Substitutions in a minibinder designed against human mitotic-spindle organizing protein 1

The starting design was a helical minibinder of 92 residues: LNLPPSGRNVLIVIINIAEGGGGLEAWSSPRARRRALRELGRRIARAAPPENAERVRRELPRLLRDFSPEERADYFEGFDEEIERKRRRAAQ

Its target was human mitotic-spindle organizing protein 1: ASSSGAGAAAAAAAANLNAVRETMDVLLEISRILNTGLDMETLSICVRLCEQGINPEALSSVIKELRKATEALKAAENMTS

Structure prediction before any mutation:
Amino acid sequence: ASSSGAGAAAAAAAANLNAVRETMDVLLEISRILNTGLDMETLSICVRLCEQGINPEALSSVIKELRKATEALKAAENMTS
Amino acid sequence: LNLPPSGRNVLIVIINIAEGGGGLEAWSSPRARRRALRELGRRIARAAPPENAERVRRELPRLLRDFSPEERADYFEGFDEEIERKRRRAAQ
Repeated sequence: ASSSGAGAAAAAAAANLNAVRETMDVLLEISRILNTGLDMETLSICVRLCEQGINPEALSSVIKELRKATEALKAAENMTS
Repeated sequence: LNLPPSGRNVLIVIINIAEGGGGLEAWSSPRARRRALRELGRRIARAAPPENAERVRRELPRLLRDFSPEERADYFEGFDEEIERKRRRAAQ
């Protein structure tokens, strides 16, 4: 009755990968429109963390602060050049 | 366009980040940076469901790819402290 279960599991996995790719494309485009400066690596991490159930408000807060840290390093380098 | 629930949550993240803002004062000295990194580690650990803490931890090195090994260690110290604190509270 379900002798094709392995094929169905493979098809479901392929469909899931395609859905993730489409979701990434949409989120990346929105991010670009809003001029956030987020790269694909960081955005993919956000997707994975949200899939793990991370509170999106807390996640955004952490990312904002990490970006400030990177910006502070750049600012210090420019000032001391 | 329809997004899965995790995609909707990421959209919230994107929008909040686009709002930007904030000063750089907390990041101006090495001591303040270490303190801030520890706090951020605690914050993400607090936000993570306990059953997924290890999965969350696995993603964090890539999030910190622009930081030095010492800075990453400070962040993980805060993360691990908070996870242990949560475990102690659950055991009481």

Every verdict on binding, like every structure, came from computation rather than measurement.

The binder's first helix laid V10, V13, I14 and I17 against a largely hydrophobic surface that included target L27, L38, C46 and L59. From its second helix, L40 and I44 met target V62, while its third ran along target I45, R48 and L49. Binder W27 and F67, both in loops, rested on target A69. Each new design was made from, and compared with, the best so far, termed the incumbent.

1. The model predicted impaired binding for G20L with R62D. The loop leucine rested on target K64, which glycine had only grazed. In helix 3, aspartate kept the contact with target I45 and removed a positive charge near target R48. Both changes looked chemically reasonable, and the contacts did not explain the decline.

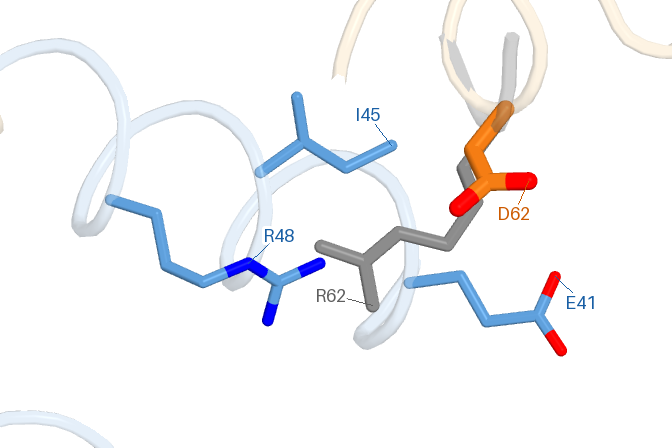
R62D beside target E41, I45 and R48, with the old side chain gray, the new one orange and target residues blue. Dashes in these pictures mark polar contacts in a single prediction; the text counts only contacts that most of the models share.

2. The design with R62H and Y75T was expected to bind less avidly than the incumbent. Histidine also stayed on target I45 and relieved the like-charge pairing, while threonine in helix 4 gave up a faint contact with target V62. For a second time, removing the apparent repulsion brought no net benefit, although neither design tested it alone.

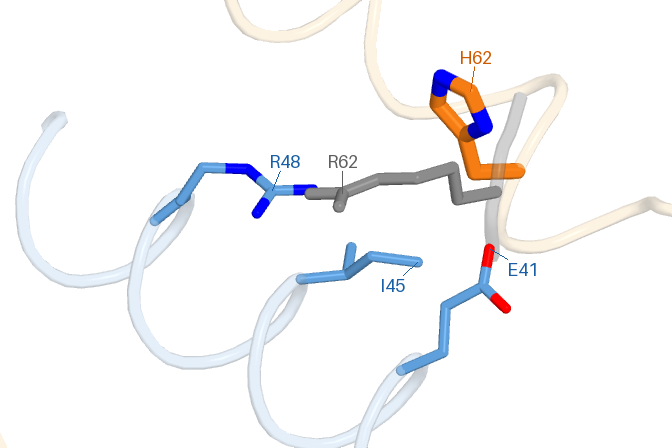
R62H with target E41, I45 and R48.

3. With G7A, W27Y and F67H swapped in, the binder was predicted to bind much like the incumbent. Alanine remained marginal to target L27. Tyrosine preserved tryptophan's hydrogen bond to target E65, and histidine gained one to target T70, but both lost contact with target A69. Gains and losses may have cancelled, and the incumbent was retained.

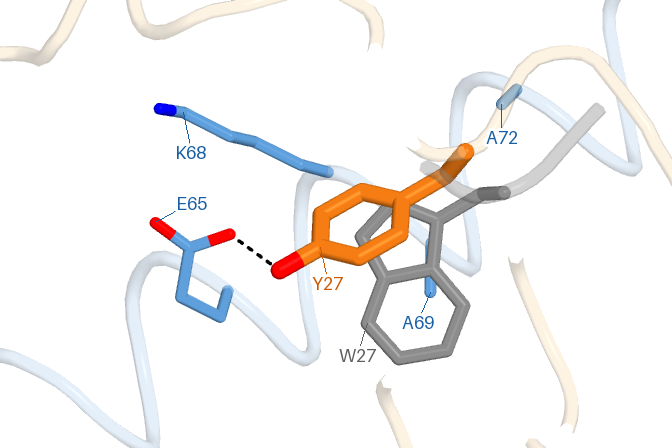
W27Y near target E65, K68, A69 and A72.

4. For A48D with R55T, the predicted outcome was a loss of affinity. Aspartate pressed on target I54, which the loop alanine had scarcely reached, and threonine in helix 3 largely withdrew from target Q52. Placing a carboxylate against a hydrocarbon side chain may have cost hydration without supplying a polar partner.

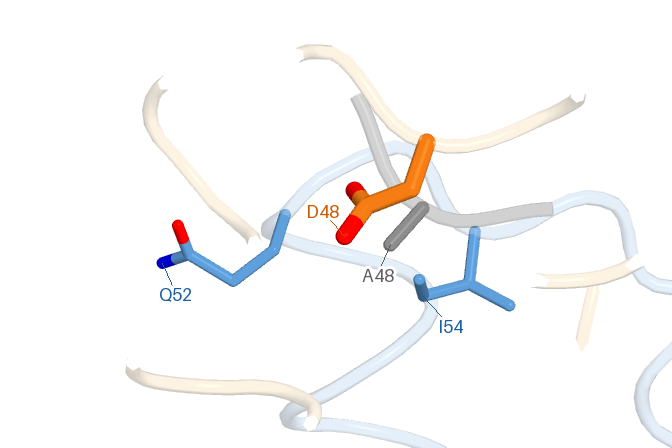
A48D beside target Q52 and I54.

5. In the modelled complex, L37V with R65K was roughly affinity-neutral. Valine in helix 2 lost a marginal contact with target L66. The loop arginine had formed a salt bridge with target D39 and a hydrogen bond to target T42; lysine paired with target E41 instead. This acidic patch seemed to accept either cation, and neither substitution was kept.

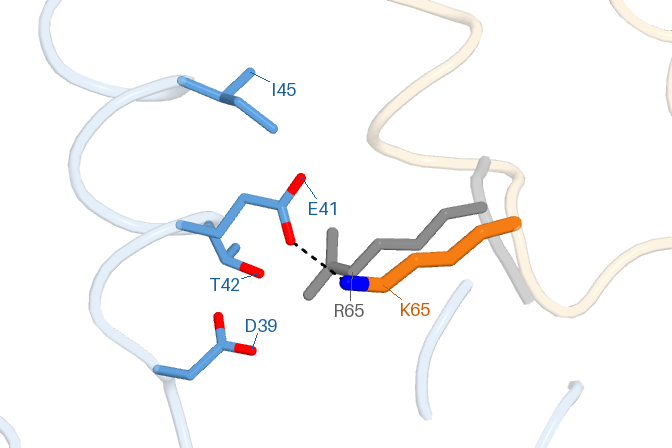
R65K among target D39, E41, T42 and I45.

6. The design carrying L11I, W27F and E59D was computed to bind slightly more strongly than the incumbent. Isoleucine maintained the packing on target I30, and aspartate kept the salt bridge to target R48. Phenylalanine gave up the hydrogen bond to target E65 but lay across target K68, A69 and A72, where small nonpolar side chains could suit a plain aromatic ring. No single substitution could be credited, and all three were carried forward.

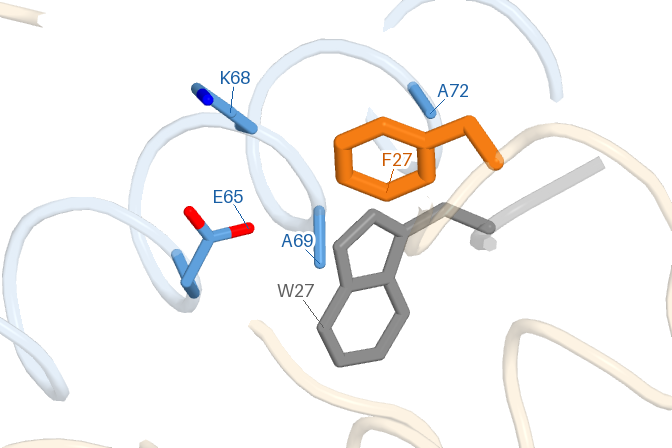
W27F with target E65, K68, A69 and A72.

7. The model indicated that N16I with F27V probably impaired binding. In helix 1, isoleucine still touched target S60 but could not reproduce asparagine's hydrogen bonds to target E57 and S60. Valine hardly reached the surface that the phenyl ring had covered. Either loss could have contributed.

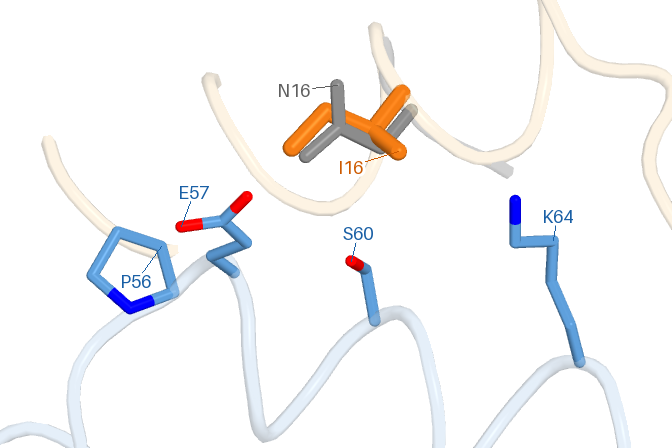
N16I near target P56, E57, S60 and K64.

8. A binder with N16E, F27Y and L63T was expected to bind less avidly than the incumbent. Glutamate kept the hydrogen bond to target S60 but lost that to target E57, whose negative charge it now shared. Tyrosine bonded to target E65 while leaving target A72, and threonine put a polar group where leucine had met target I45. Poorer chemical matching may have outweighed the added bond.

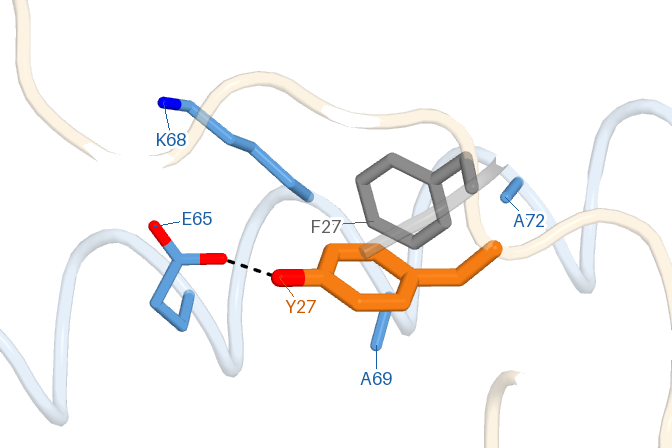
F27Y beside target E65, K68, A69 and A72.

9. Introducing I11L, G22Y and F67W gave a weaker predicted binder. Leucine stayed on target I30, the new loop tyrosine reached target R67, and tryptophan extended phenylalanine's contacts to target L73 and a hydrogen bond with target T70. However, binder S6, I14 and I17 each lost a contact, suggesting that the bulkier loops were accommodated at the expense of helix 1.

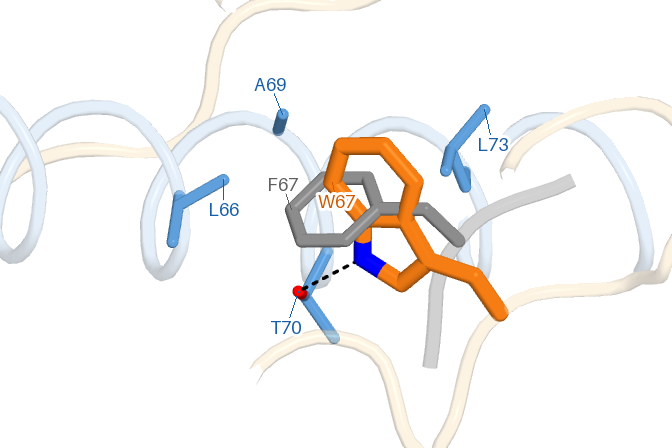
F67W with target L66, A69, T70 and L73.

10. For N16S, I44W and R65N, the prediction was a large loss of affinity. The binder could not be placed reliably, so its new contacts were unknown. Binder I44 had sat among target I54, L59 and V62, where tryptophan may have been too large, but the other substitutions also put hydrogen bonds and a salt bridge at risk.

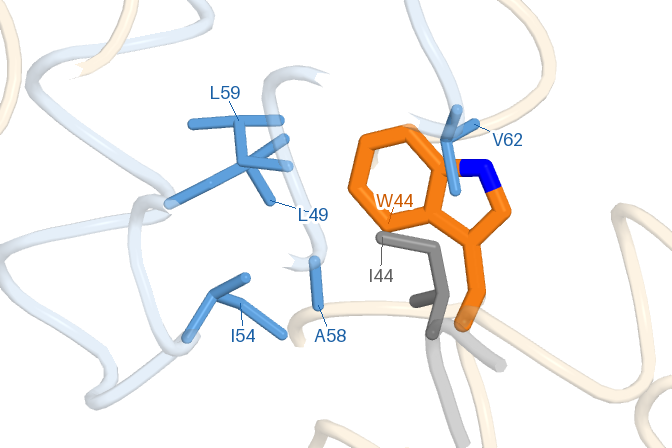
I44W with target L49, I54, A58, L59 and V62.

11. N52R with D59E was approximately affinity-neutral in the modelled complex. The loop arginine lay against target Q52 without asparagine's hydrogen bond to its backbone. Glutamate rested on target R48 and L49 but lacked aspartate's salt bridge. New backbone hydrogen bonds to target K64 and K68 may have compensated, and the incumbent stood.

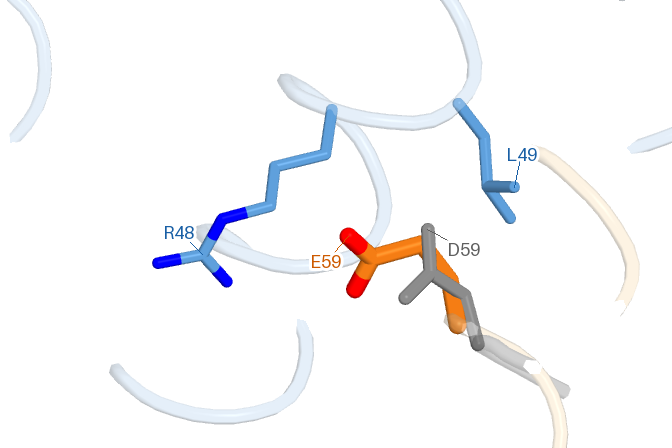
D59E beside target R48 and L49.

12. The design combining V10Y, R43S and R55H was computed to bind far less strongly than the incumbent. Valine had fitted among target L27, C46, V47 and C50; tyrosine lost target C46 and reached out to hydrogen-bond with target E51. Serine in helix 2 forfeited arginine's hydrogen bond to target S61, while histidine stayed on target Q52. Binder S6 and N9 both left target C50, suggesting that the large ring displaced the start of helix 1.

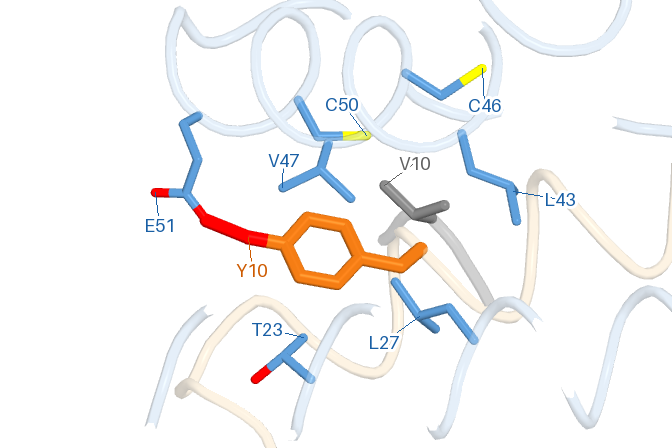
V10Y amid target L27, C46, V47, C50 and E51.

13. Modelling of N9I, A47M and Y75F pointed to impaired binding. Isoleucine kept asparagine's contacts with target C50 and P56. Methionine in helix 2 settled on target N55 and A58, which alanine had only brushed, whereas phenylalanine lost most of tyrosine's packing on target V62 and L66. These contacts did not identify a cause.

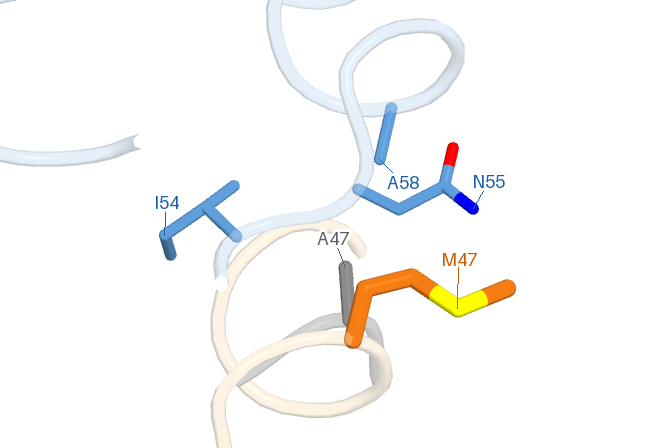
A47M near target I54, N55 and A58.

14. With G7A, L24A and Y75F, the binder was expected to bind more avidly than the incumbent. Binder A7 only skimmed target T23 and L27, the loop alanine gave up leucine's packing on target E65, and F75 made no persistent target contact. The interface therefore offered no explanation, although alanine in place of glycine may have stabilized helix 1. All three were carried forward, including two that had brought no gain in other combinations.

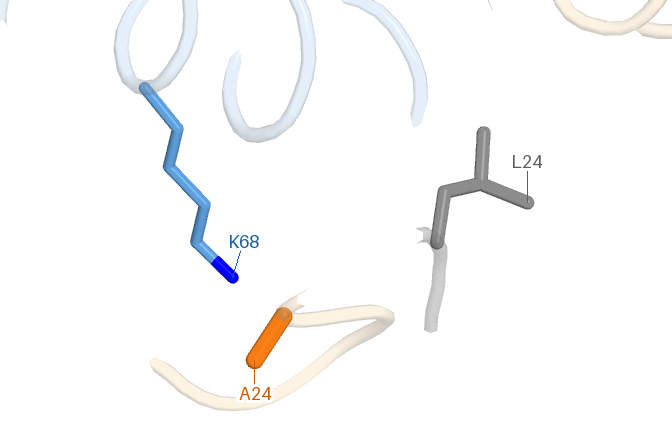
L24A near target K68, with the old binder laid onto the new pose.

15. Swapping in L3Y, V10K and F27N left a weaker binder in the prediction. Tyrosine lost leucine's contact with target T23, and asparagine abandoned the surface around target K68 and A69. Lysine formed a salt bridge with target E51 but, like tyrosine at this position, lost target C46 as binder S6 and N9 left target C50. The site appeared to prefer a compact nonpolar residue.

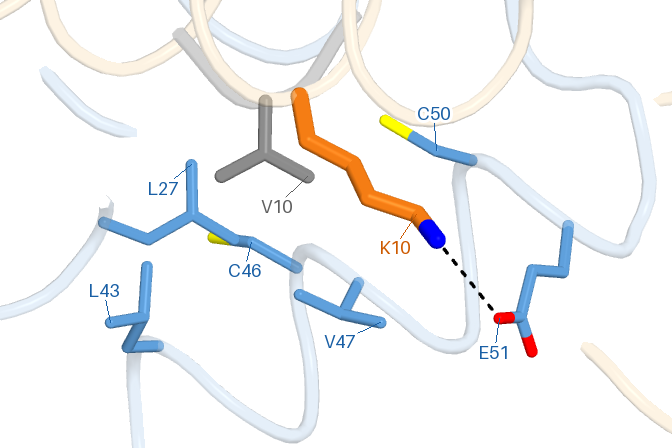
V10K amid target L27, C46, V47, C50 and E51.

16. The computed outcome for I17E with R33M was a loss of affinity. Glutamate paired with target R67 but lost isoleucine's packing on target S60, I63 and K64. Methionine in helix 2 touched target A69 and L73 without arginine's hydrogen bond to the target A69 backbone. The new salt bridge apparently did not repay these losses and the cost of a charge beside target L38.

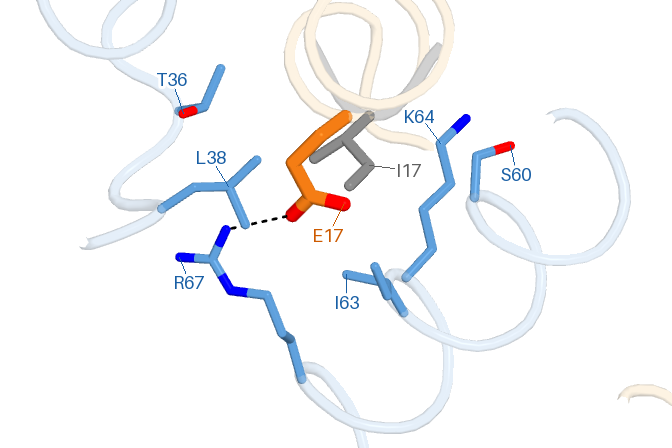
I17E with target T36, L38, I63 and R67.

17. In the modelled complex, E19Q with P61A was affinity-enhancing. Neither position, in helices 1 and 3 respectively, held a stable contact with the target before or after. Elsewhere, binder D59 gained packing on target L49 and binder I17 left target S60. The effect was presumably indirect, perhaps through altered charge or a more regular helix without proline. Both substitutions were carried forward.

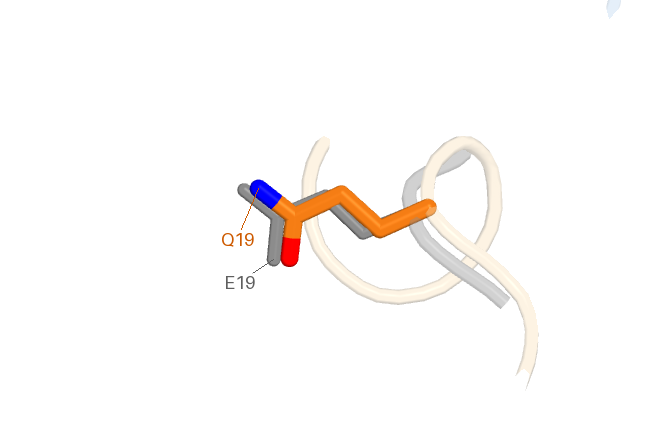
E19Q, with no target residue near enough to be drawn.

18. The design bearing V10I and I17Y was predicted to bind far less strongly than the incumbent. Isoleucine added target C50 to valine's contacts, and tyrosine added target K64 and a hydrogen bond to target R67. Yet binder N16 lost its hydrogen bond to target S60, and binder L3 and S6 also lost contacts. Enlarging two residues on the same face may have unseated helix 1.

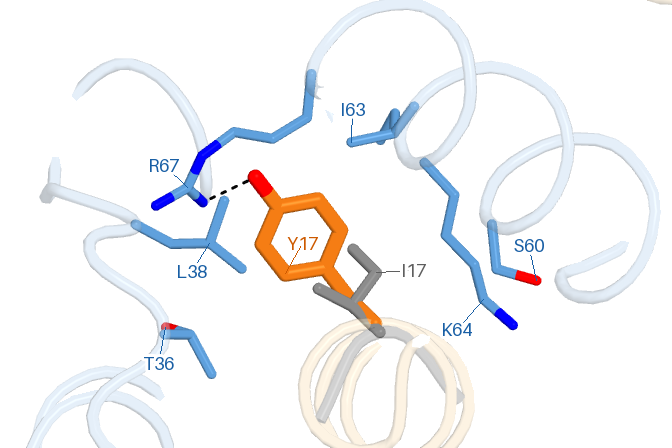
I17Y among target T36, L38, I63, K64 and R67.

19. The model gave slightly impaired binding for G22L, I44L and P49S. Binder L22 packed against target K64 and K68, where glycine had offered little. Binder L44 kept target I54 and V62 but lost target L59, and serine relinquished the loop proline's contacts with target Q52 and G53. Small losses of fit may have outweighed the added packing.

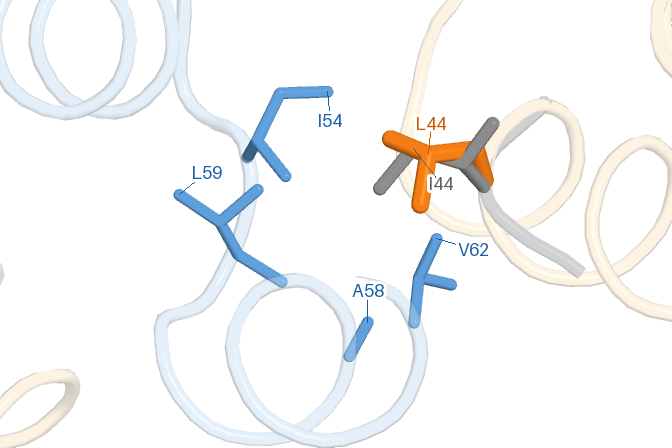
I44L beside target I54, A58, L59 and V62.

The best design overall was design 17, which carried G7A, L11I, E19Q, L24A, W27F, E59D, P61A and Y75F. It was predicted to bind far better than the starting design, through a confidently modelled interface.

Its sequence was: LNLPPSARNVIIVIINIAQGGGGAEAFSSPRARRRALRELGRRIARAAPPENAERVRRDLARLLRDFSPEERADFFEGFDEEIERKRRRAAQ

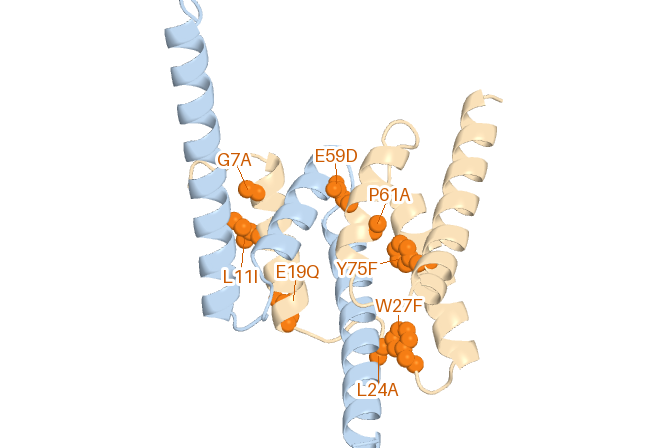
The final complex, with the target pale blue, the binder pale orange and side chains that differ from the start as orange spheres.

The predictions favored a closely fitted hydrophobic core. In helix 1, this meant a compact V10 against target L27, C46 and V47, with aliphatic residues at binder positions 11, 13, 14 and 17. In helix 2, it meant L40 and I44 around target V62. A phenyl ring at each of binder positions 27 and 67 covered the surface around target A69, although other aromatic residues were sometimes tolerated.

Around this core, the favored design kept hydrogen bonds from binder N16 and R43 to target S60 and S61, and from binder R33 and N52 to the target backbone. It offered an acid at binder position 59 to target R48, and cations at binder positions 62 and 65 to target E41. Its gains came with modest substitutions at the rim or away from the interface, including alanine in place of helical glycine and proline.

The predictions disfavored designs with larger or charged residues at binder positions 10 and 17, tryptophan at binder position 44, or no ring at binder position 27. Because substitutions were always combined, these preferences remained inferences. Extra contacts were a poor guide by themselves: new hydrogen bonds and salt bridges repeatedly accompanied weaker predicted binding when the existing packing was disturbed.